Editing a minibinder against amicyanin

The target was amicyanin from Pseudomonadota, with this sequence: MNITLIRQCARQLAIALAIKGLVGAMPSACAEEPAQQVAAVSAPVVSIDNFAFNKDTLTVPAGTKVTWTNHDDMLHTIVDETKSFKSDPLDSGDSFSHVFDKPGTYKYFCSLHPHMTGTIIVQ

The starting binder was: QQHKKEAKKEMKKEMKKFQKPFIKALDDPEAAGKIMEAFMNFAAENWKGVFSKEEFRKLLKEMMGPHLADEDIEYILNQ

Predicted complex (target, then binder):
Amino acid sequence: MNITLIRQCARQLAIALAIKGLVGAMPSACAEEPAQQVAAVSAPVVSIDNFAFNKDTLTVPAGTKVTWTNHDDMLHTIVDETKSFKSDPLDSGDSFSHVFDKPGTYKYFCSLHPHMTGTIIVQ
Amino acid sequence: QQHKKEAKKEMKKEMKKFQKPFIKALDDPEAAGKIMEAFMNFAAENWKGVFSKEEFRKLLKEMMGPHLADEDIEYILNQ
Repeated sequence: MNITLIRQCARQLAIALAIKGLVGAMPSACAEEPAQQVAAVSAPVVSIDNFAFNKDTLTVPAGTKVTWTNHDDMLHTIVDETKSFKSDPLDSGDSFSHVFDKPGTYKYFCSLHPHMTGTIIVQ
Repeated sequence: QQHKKEAKKEMKKEMKKFQKPFIKALDDPEAAGKIMEAFMNFAAENWKGVFSKEEFRKLLKEMMGPHLADEDIEYILNQ
């Protein structure tokens, strides 16, 4: 019995098994990446300029962080009509952020300039 | 021209030092009233030679909104 022929057959079988294991693992890993696309949602910014919010109505999903940035040389505030959020005074270049976790309609205004109003619709 | 522009900027900065605590005190009428009185005294003492009367009337309305009555604005301007 030729021992060299037996060793060659065993080597060929080991190579075939390694290829099968590698192929089975790759397709499953590629299919499970949808969470990264959800995490790519950018946070909206509302600019305050010339006594106005640049987005008078903004619709966002629940869990969205909205940021207001003041570009006026005047102080402004962000005050919810139901008092669920309230900023400190925003000087020029200052920002305020709020995370909207609950669906609903949130009307807000500047406490110094009550005609400066905006709306966040959370869905 | 540069000096007057800087004087206006500096006076707005000083007036904001009254606005910030006033905003934070809006739920306390006694505290808010004391801050408003101090603001009105500062404004009346310092606006002349920096702003025209019409410029300062507009500025007072823009800075304080409904919290400063038109009668109080005219009082400041006529001191």

Nothing was measured in the laboratory; all structures and effects on binding are a model's predictions.

Round 1. Lys20Asn and Met63Phe were made in the starting binder, the first reference, and computed binding went down sharply. Lys20, on helix 1, had rested against target Leu75 and formed a salt bridge with target Asp91, while Met63, on helix 3, lay against target Met74. The variant could not be placed reliably on the target. The shorter, uncharged asparagine or the rigid phenylalanine ring could have been responsible.

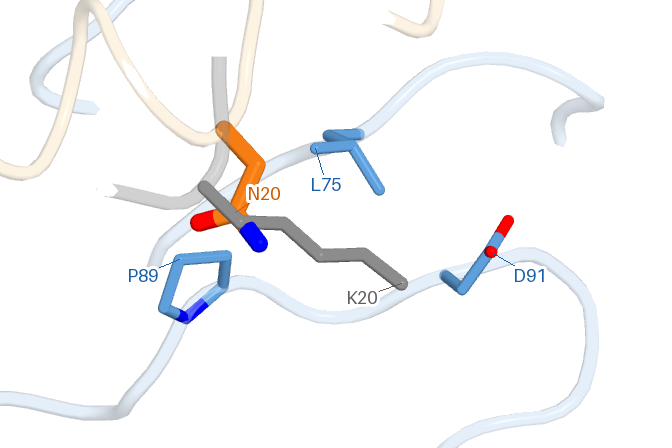
Lys20Asn is shown with target Leu75, Pro89 and Asp91, with the old side chain gray, the new one orange and target residues blue. The close-ups each come from a single predicted structure, whose polar contacts are dashed; the text goes by what most predictions agree on, which may be fewer bonds.

Round 2. Met63Phe with His67Met was far inferior to the reference by the score. His67, in a binder loop, had hydrogen-bonded to the backbone of target Ser111, a role for which methionine is poorly suited. Again no trustworthy complex emerged. Phe63 was common to both failures, but it was never tested alone.

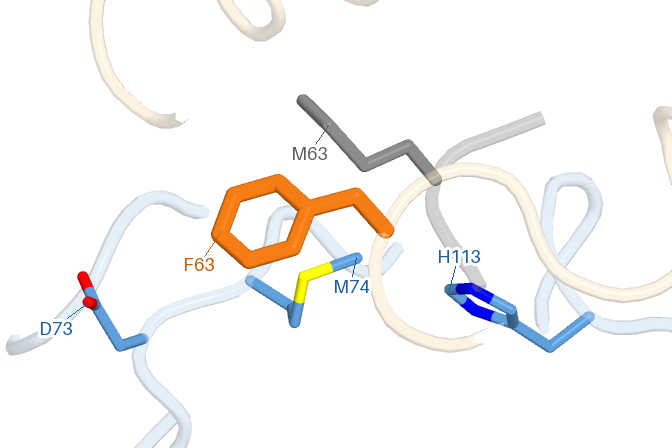
Met63Phe is shown with target Asp73, Met74 and His113.

Round 3. The predicted effect of Lys16Leu, Lys20Met and Glu62His was strongly negative. Lys16, on helix 1, had paired with target Asp73 and Asp91, hydrogen-bonded to the Asp73 backbone and touched target Leu75. Glu62, on helix 3, had leaned on target Phe51 and bonded through its own backbone to target His113. The variant's placement was uncertain, plausibly because positive charge had been removed opposite an acidic patch.

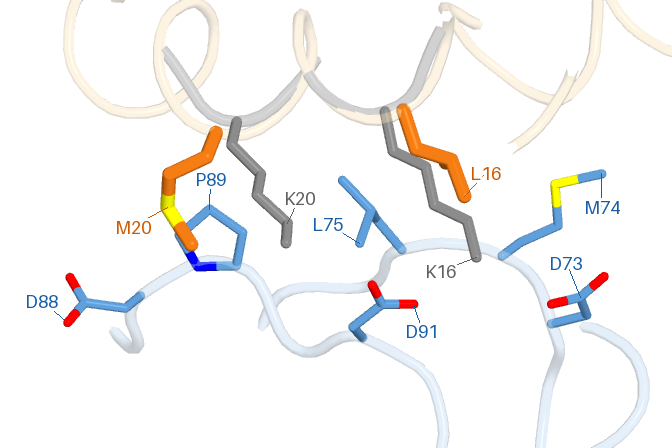
Lys16Leu and Lys20Met are overlaid on the reference pose, with target Asp73, Met74, Leu75, Asp88, Pro89 and Asp91.

Round 4. With Lys16Leu and Lys20Val, computed binding again fell steeply, and no dependable binding mode was found. Position 62 was untouched, so replacing the lysines was enough to do the damage. Leucine and valine might suit target Leu75, but neither can complement the nearby aspartates. Lysine offers both a hydrocarbon stem and a charged tip.

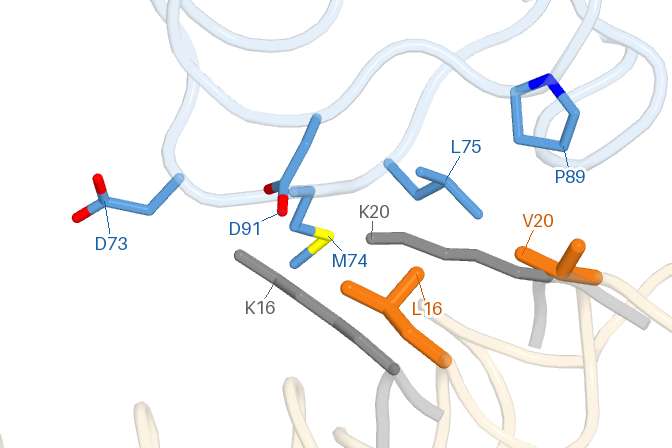
Lys16Leu and Lys20Val appear with target Asp73, Met74, Leu75, Pro89 and Asp91.

Round 5. Glu62Gln and His67Tyr had a positive predicted effect, and the variant became the reference. Gln62 preserved the contacts with target Phe51 and His113. Tyr67 kept the hydrogen bond to the target Ser111 backbone and added packing against target Leu112. The larger ring may have helped, as may the removal of a negative charge, but the round did not separate them.

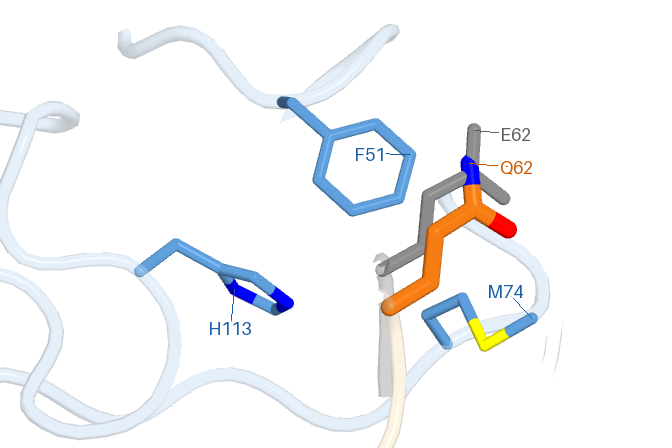
Glu62Gln is shown with target Phe51, Met74 and His113.

Round 6. Gln19Met with Lys20Arg was inferior by the score. Met19, on helix 1, touched target Leu75 as glutamine had. Arg20 retained the salt bridge to target Asp91 and added one to target Asp94, along with a hydrogen bond to the target Pro89 backbone, but it no longer packed against Pro89 or Asp91. Added polar contacts do not always repay the cost of shedding water.

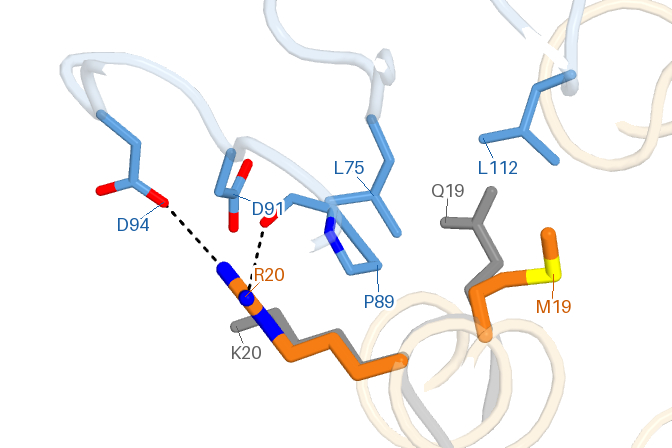
Lys20Arg and Gln19Met appear with target Leu75, Pro89, Asp91, Asp94 and Leu112, the old binder overlaid on the new pose.

Round 7. Gln19Met and Trp47Arg sent computed binding far down. The binder shifted, and Met19 only grazed target Leu75. Loop position 47 had no persistent target contact with either side chain, so any harm from that edit was probably indirect, perhaps through the binder's own fold.

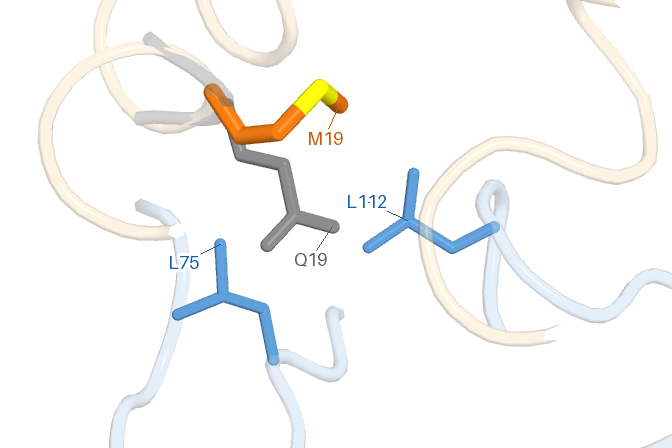
Gln19Met is shown with target Leu75 and Leu112.

Round 8. Lys20Asn and the reversal Gln62Glu had a large negative predicted effect. Lys20 had lain across target Leu75, Pro89 and Asp91, a reach that asparagine probably could not match, and Glu62 restored a charge removed in round 5. The modelled complex was too uncertain for new contacts to be read.

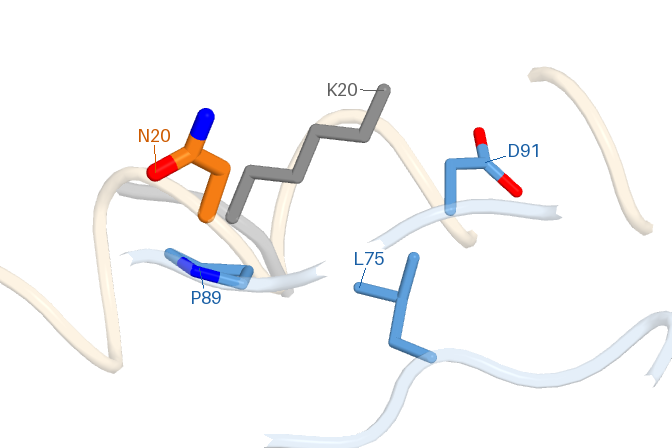
Lys20Asn is overlaid on the reference pose, with target Leu75, Pro89 and Asp91.

Round 9. With Phe39Met, Glu45Lys and Pro66Asp, computed binding went up, and all three edits were carried forward. Positions 39 and 45, on helix 2, made no lasting target contact before or after. In the loop, Pro66 had sat against target Leu112 and Pro114, whereas Asp66 hydrogen-bonded to target His115. The binder moved, bringing its Phe22 onto target Leu112 and its Ile23 onto target Thr77. The new hydrogen bond was a plausible but unisolated cause. Binder Lys20 lost its salt bridge to target Asp91, so that pairing appeared dispensable.

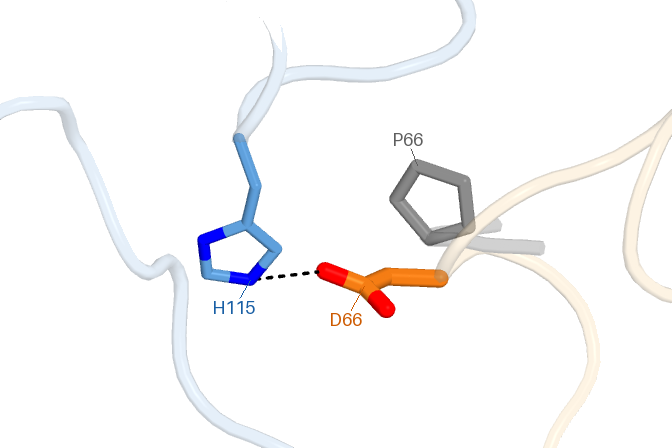
Pro66Asp appears with target His115, the old binder overlaid on the new pose.

Round 10. Tyr67His and Ala69Ser left computed binding essentially unchanged, and the reference was retained. In a shifted pose, His67 both bonded to the target Ser111 backbone and touched target Leu112, as tyrosine had. Loop position 69 held no stable contact either way. Either polar ring seemed able to serve at position 67.

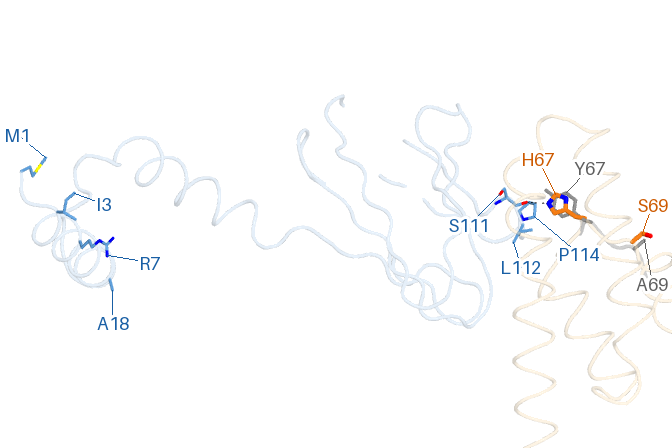
Tyr67His and Ala69Ser are shown with target Met1, Ile3, Arg7, Ala18, Ser111, Leu112 and Pro114.

Round 11. Phe18Tyr with Pro21Ala was superior by the score and became the reference. Neither helix 1 position engaged the target steadily, before or after, but the binder settled differently, with its Gln19 reaching target Leu112 and its Tyr67 reaching target Pro114. Proline interrupts a helix's backbone hydrogen bonding, so alanine may have regularized helix 1, although a contribution from Tyr18 could not be excluded.

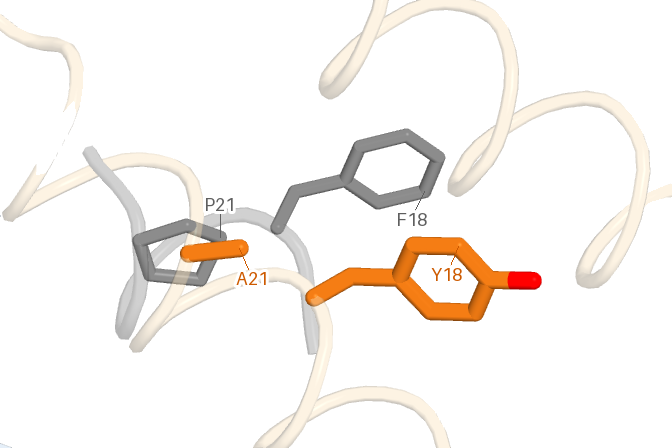
Phe18Tyr and Pro21Ala are shown, with no target residue near enough to draw.

Round 12. The predicted effect of Leu59Ile, Asp66Gln and Ala69Lys was negative. On helix 3, Ile59 lost the contact that leucine had made with target Met74. Gln66 spread over target His113, Pro114 and His115 and bonded to the His115 backbone, while Lys69 found no regular partner. The broader loop contact may have failed to offset the loss at Met74, or the aspartate itself may have mattered.

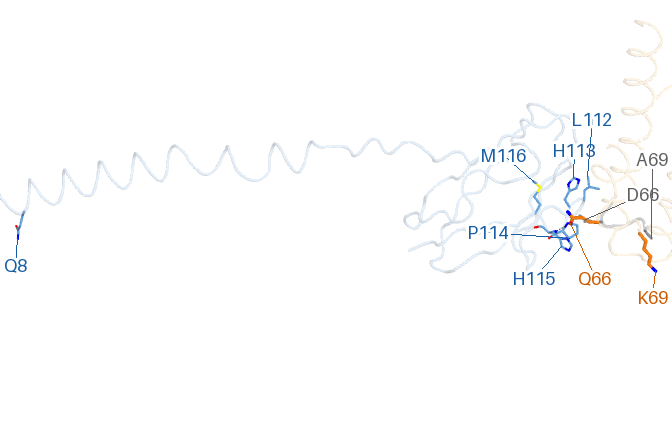
Asp66Gln and Ala69Lys appear with target Gln8, Leu112, His113, Pro114, His115 and Met116.

Round 13. Ala32Leu and Met63Arg lowered computed binding greatly. Leu32, on helix 2, merely brushed target Leu13 and Leu17. Arg63 still lay against target Met74, but binder Leu59 lost its hold there, and target Asp73 lost its salt bridge with binder Lys12 and its backbone hydrogen bond with binder Lys16. A charge at this hydrophobic spot probably unsettled its neighbors.

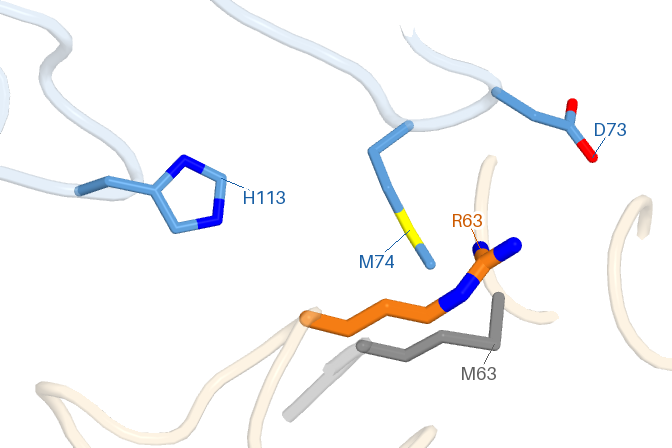
Met63Arg is shown with target Asp73, Met74 and His113.

Round 14. Gln19Met with Tyr67Glu was far inferior by the score. Tyr67 had nestled among target Leu13, Leu112 and Pro114 while bonding to target Ser111. In the shifted complex, Glu67 hardly reached target Ser111 and Leu112, and Met19 only skimmed target Leu75 and Leu112. A carboxylate was likely a poor substitute for a ring in these nonpolar surroundings, though every variant carrying Met19 had also lost ground.

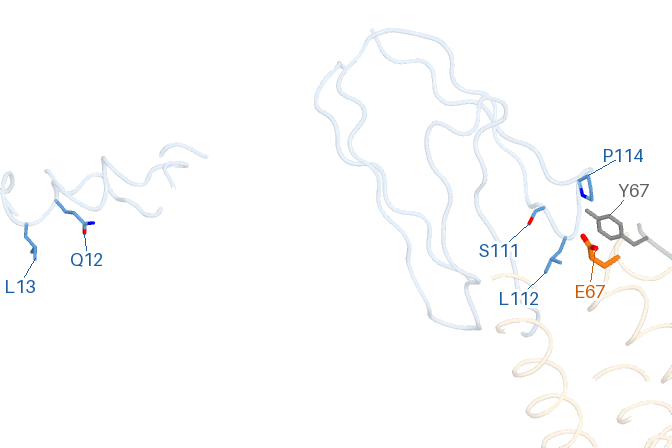
Tyr67Glu is shown with target Gln12, Leu13, Ser111, Leu112 and Pro114.

Round 15. After Gln62Tyr and Leu68Val, computed binding went down. Tyr62 kept the packing on target Phe51 and the backbone hydrogen bond to target His113. Val68, in the loop, made a faint new contact with target Leu5, and binder Ile76 reached target Met1. These contacts did not explain the decline.

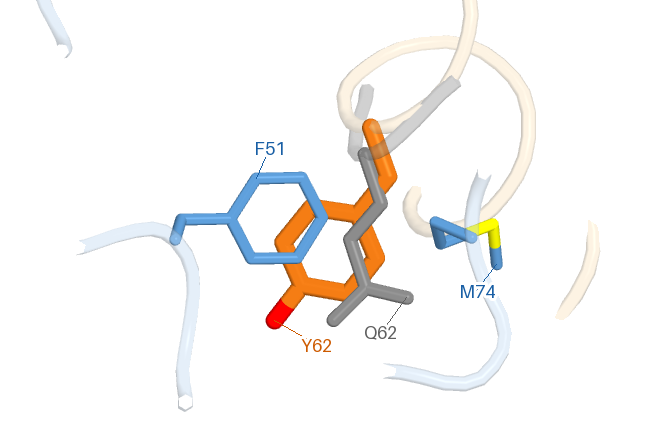
Gln62Tyr appears with target Phe51 and Met74.

Round 16. Met64Leu and Tyr67Trp had a negative predicted effect. Position 64, on helix 3, remained at the fringe of target Leu112. Trp67 held on to target Ser111, Leu112 and Pro114 but lost target Leu13, and the binder shifted. The bulkier indole may have fitted less well than a single ring.

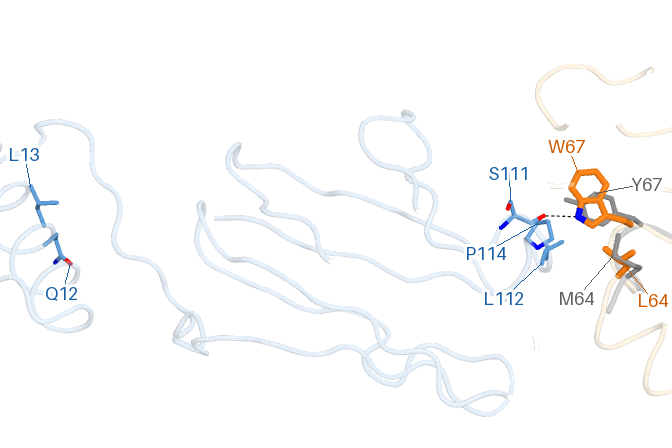
Tyr67Trp and Met64Leu are shown with target Gln12, Leu13, Ser111, Leu112 and Pro114.

Round 17. The variant with Glu37Ile, Asp66Pro and Tyr67Phe was inferior by the score. Ile37, on helix 2, stayed against target Ile6 and exchanged target Met1 for Leu5. Pro66 still touched target Pro114 but gave up the hydrogen bond to target His115. Phe67 met target Leu13, Ala16 and Leu112 but, lacking a hydroxyl, made no bond to target Ser111. The loop's lost hydrogen bonds offered a likely explanation.

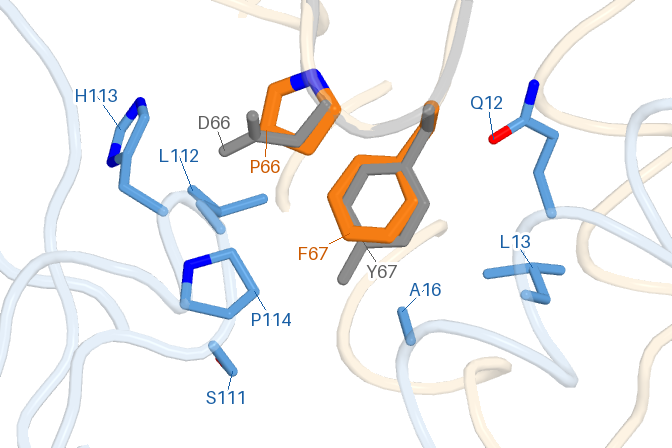
Tyr67Phe and Asp66Pro appear with target Gln12, Leu13, Ala16, Ser111, Leu112, His113 and Pro114.

Round 18. With Phe22Tyr and Gln62Lys, computed binding dropped markedly. On helix 1, Tyr22 lay against target Leu112, whereas phenylalanine had met target Leu13. Lys62 kept glutamine's contacts and added target Met74. However, binder Lys16 lost its salt bridge to target Asp73, and binder Tyr67 left target Pro114. Either the new hydroxyl or the new charge could have disturbed these other contacts.

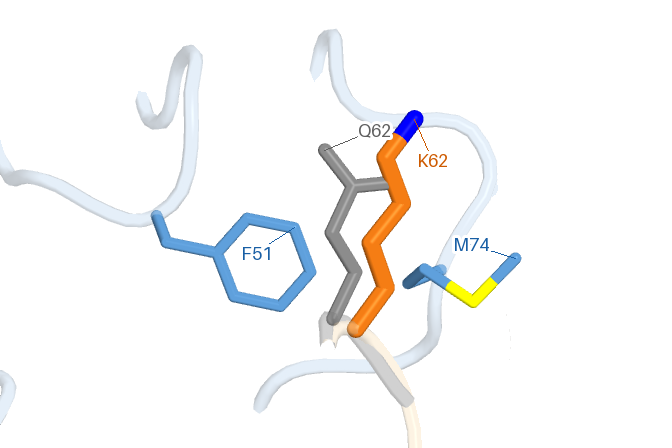
Gln62Lys is shown with target Phe51 and Met74.

Round 19. Gln62Glu and Asp66Pro restored two starting residues, and the predicted effect was strongly negative. Glu62 made the same contacts as glutamine, while Pro66 rested on target Leu112 and Pro114 without bonding to target His115. Binder Leu59 came away from target Met74, and binder Tyr67 from target Pro114. Binder Lys20 regained its salt bridge to target Asp91, which did not compensate. The result supported Gln62 and Asp66 as a pair without dividing the credit.

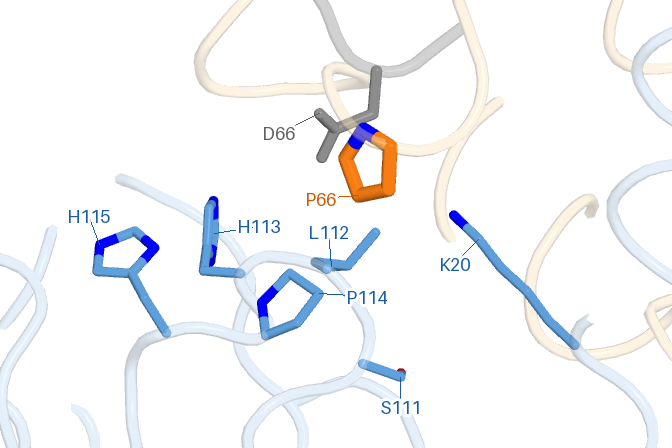
Asp66Pro appears with the target's Lys20, Ser111, Leu112, His113, Pro114 and His115.

The best design was the reference established in round 11, far superior to the start by the score and modelled with a confident interface. It carried Phe18Tyr, Pro21Ala, Phe39Met, Glu45Lys, Glu62Gln, Pro66Asp and His67Tyr.

Its sequence was: QQHKKEAKKEMKKEMKKYQKAFIKALDDPEAAGKIMEAMMNFAAKNWKGVFSKEEFRKLLKQMMGDYLADEDIEYILNQ

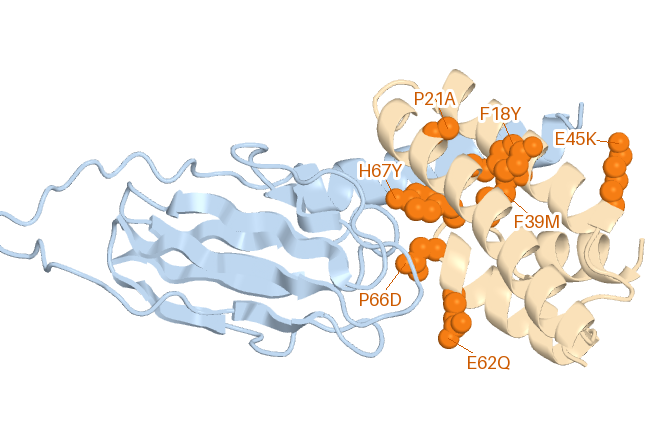
The final complex is shown with the target pale blue, the binder pale orange and side chains that differ from the start as orange spheres.

On binder helix 1, the predictions favored lysines facing the target's acidic patch, with Lys12 and Lys16 at target Asp73 and Lys16 also at target Asp91. Binder Gln19, Lys20 and Ile23 covered the adjoining target surface of Leu75, Thr77, Pro89 and Leu112. On helix 3, they favored nonpolar Leu59 and Met63 against target Met74, and neutral Gln62 beside target Phe51 and His113. Binder Phe22, Met36, Glu37 and Asp72 added packing on the target's N-terminal segment.

In the binder loop, the predictions favored aspartate at 66, bonding to target His115, and a single polar ring at 67, tyrosine or possibly histidine, able to bond to the target Ser111 backbone while covering target Leu112. They disfavored variants that replaced Lys16 or Lys20, put methionine at 19, put a charge or an aromatic ring at 62 or 63, or removed the loop's hydrogen bonds. Because the edits always came in groups, each of these preferences remained an inference about predicted binding.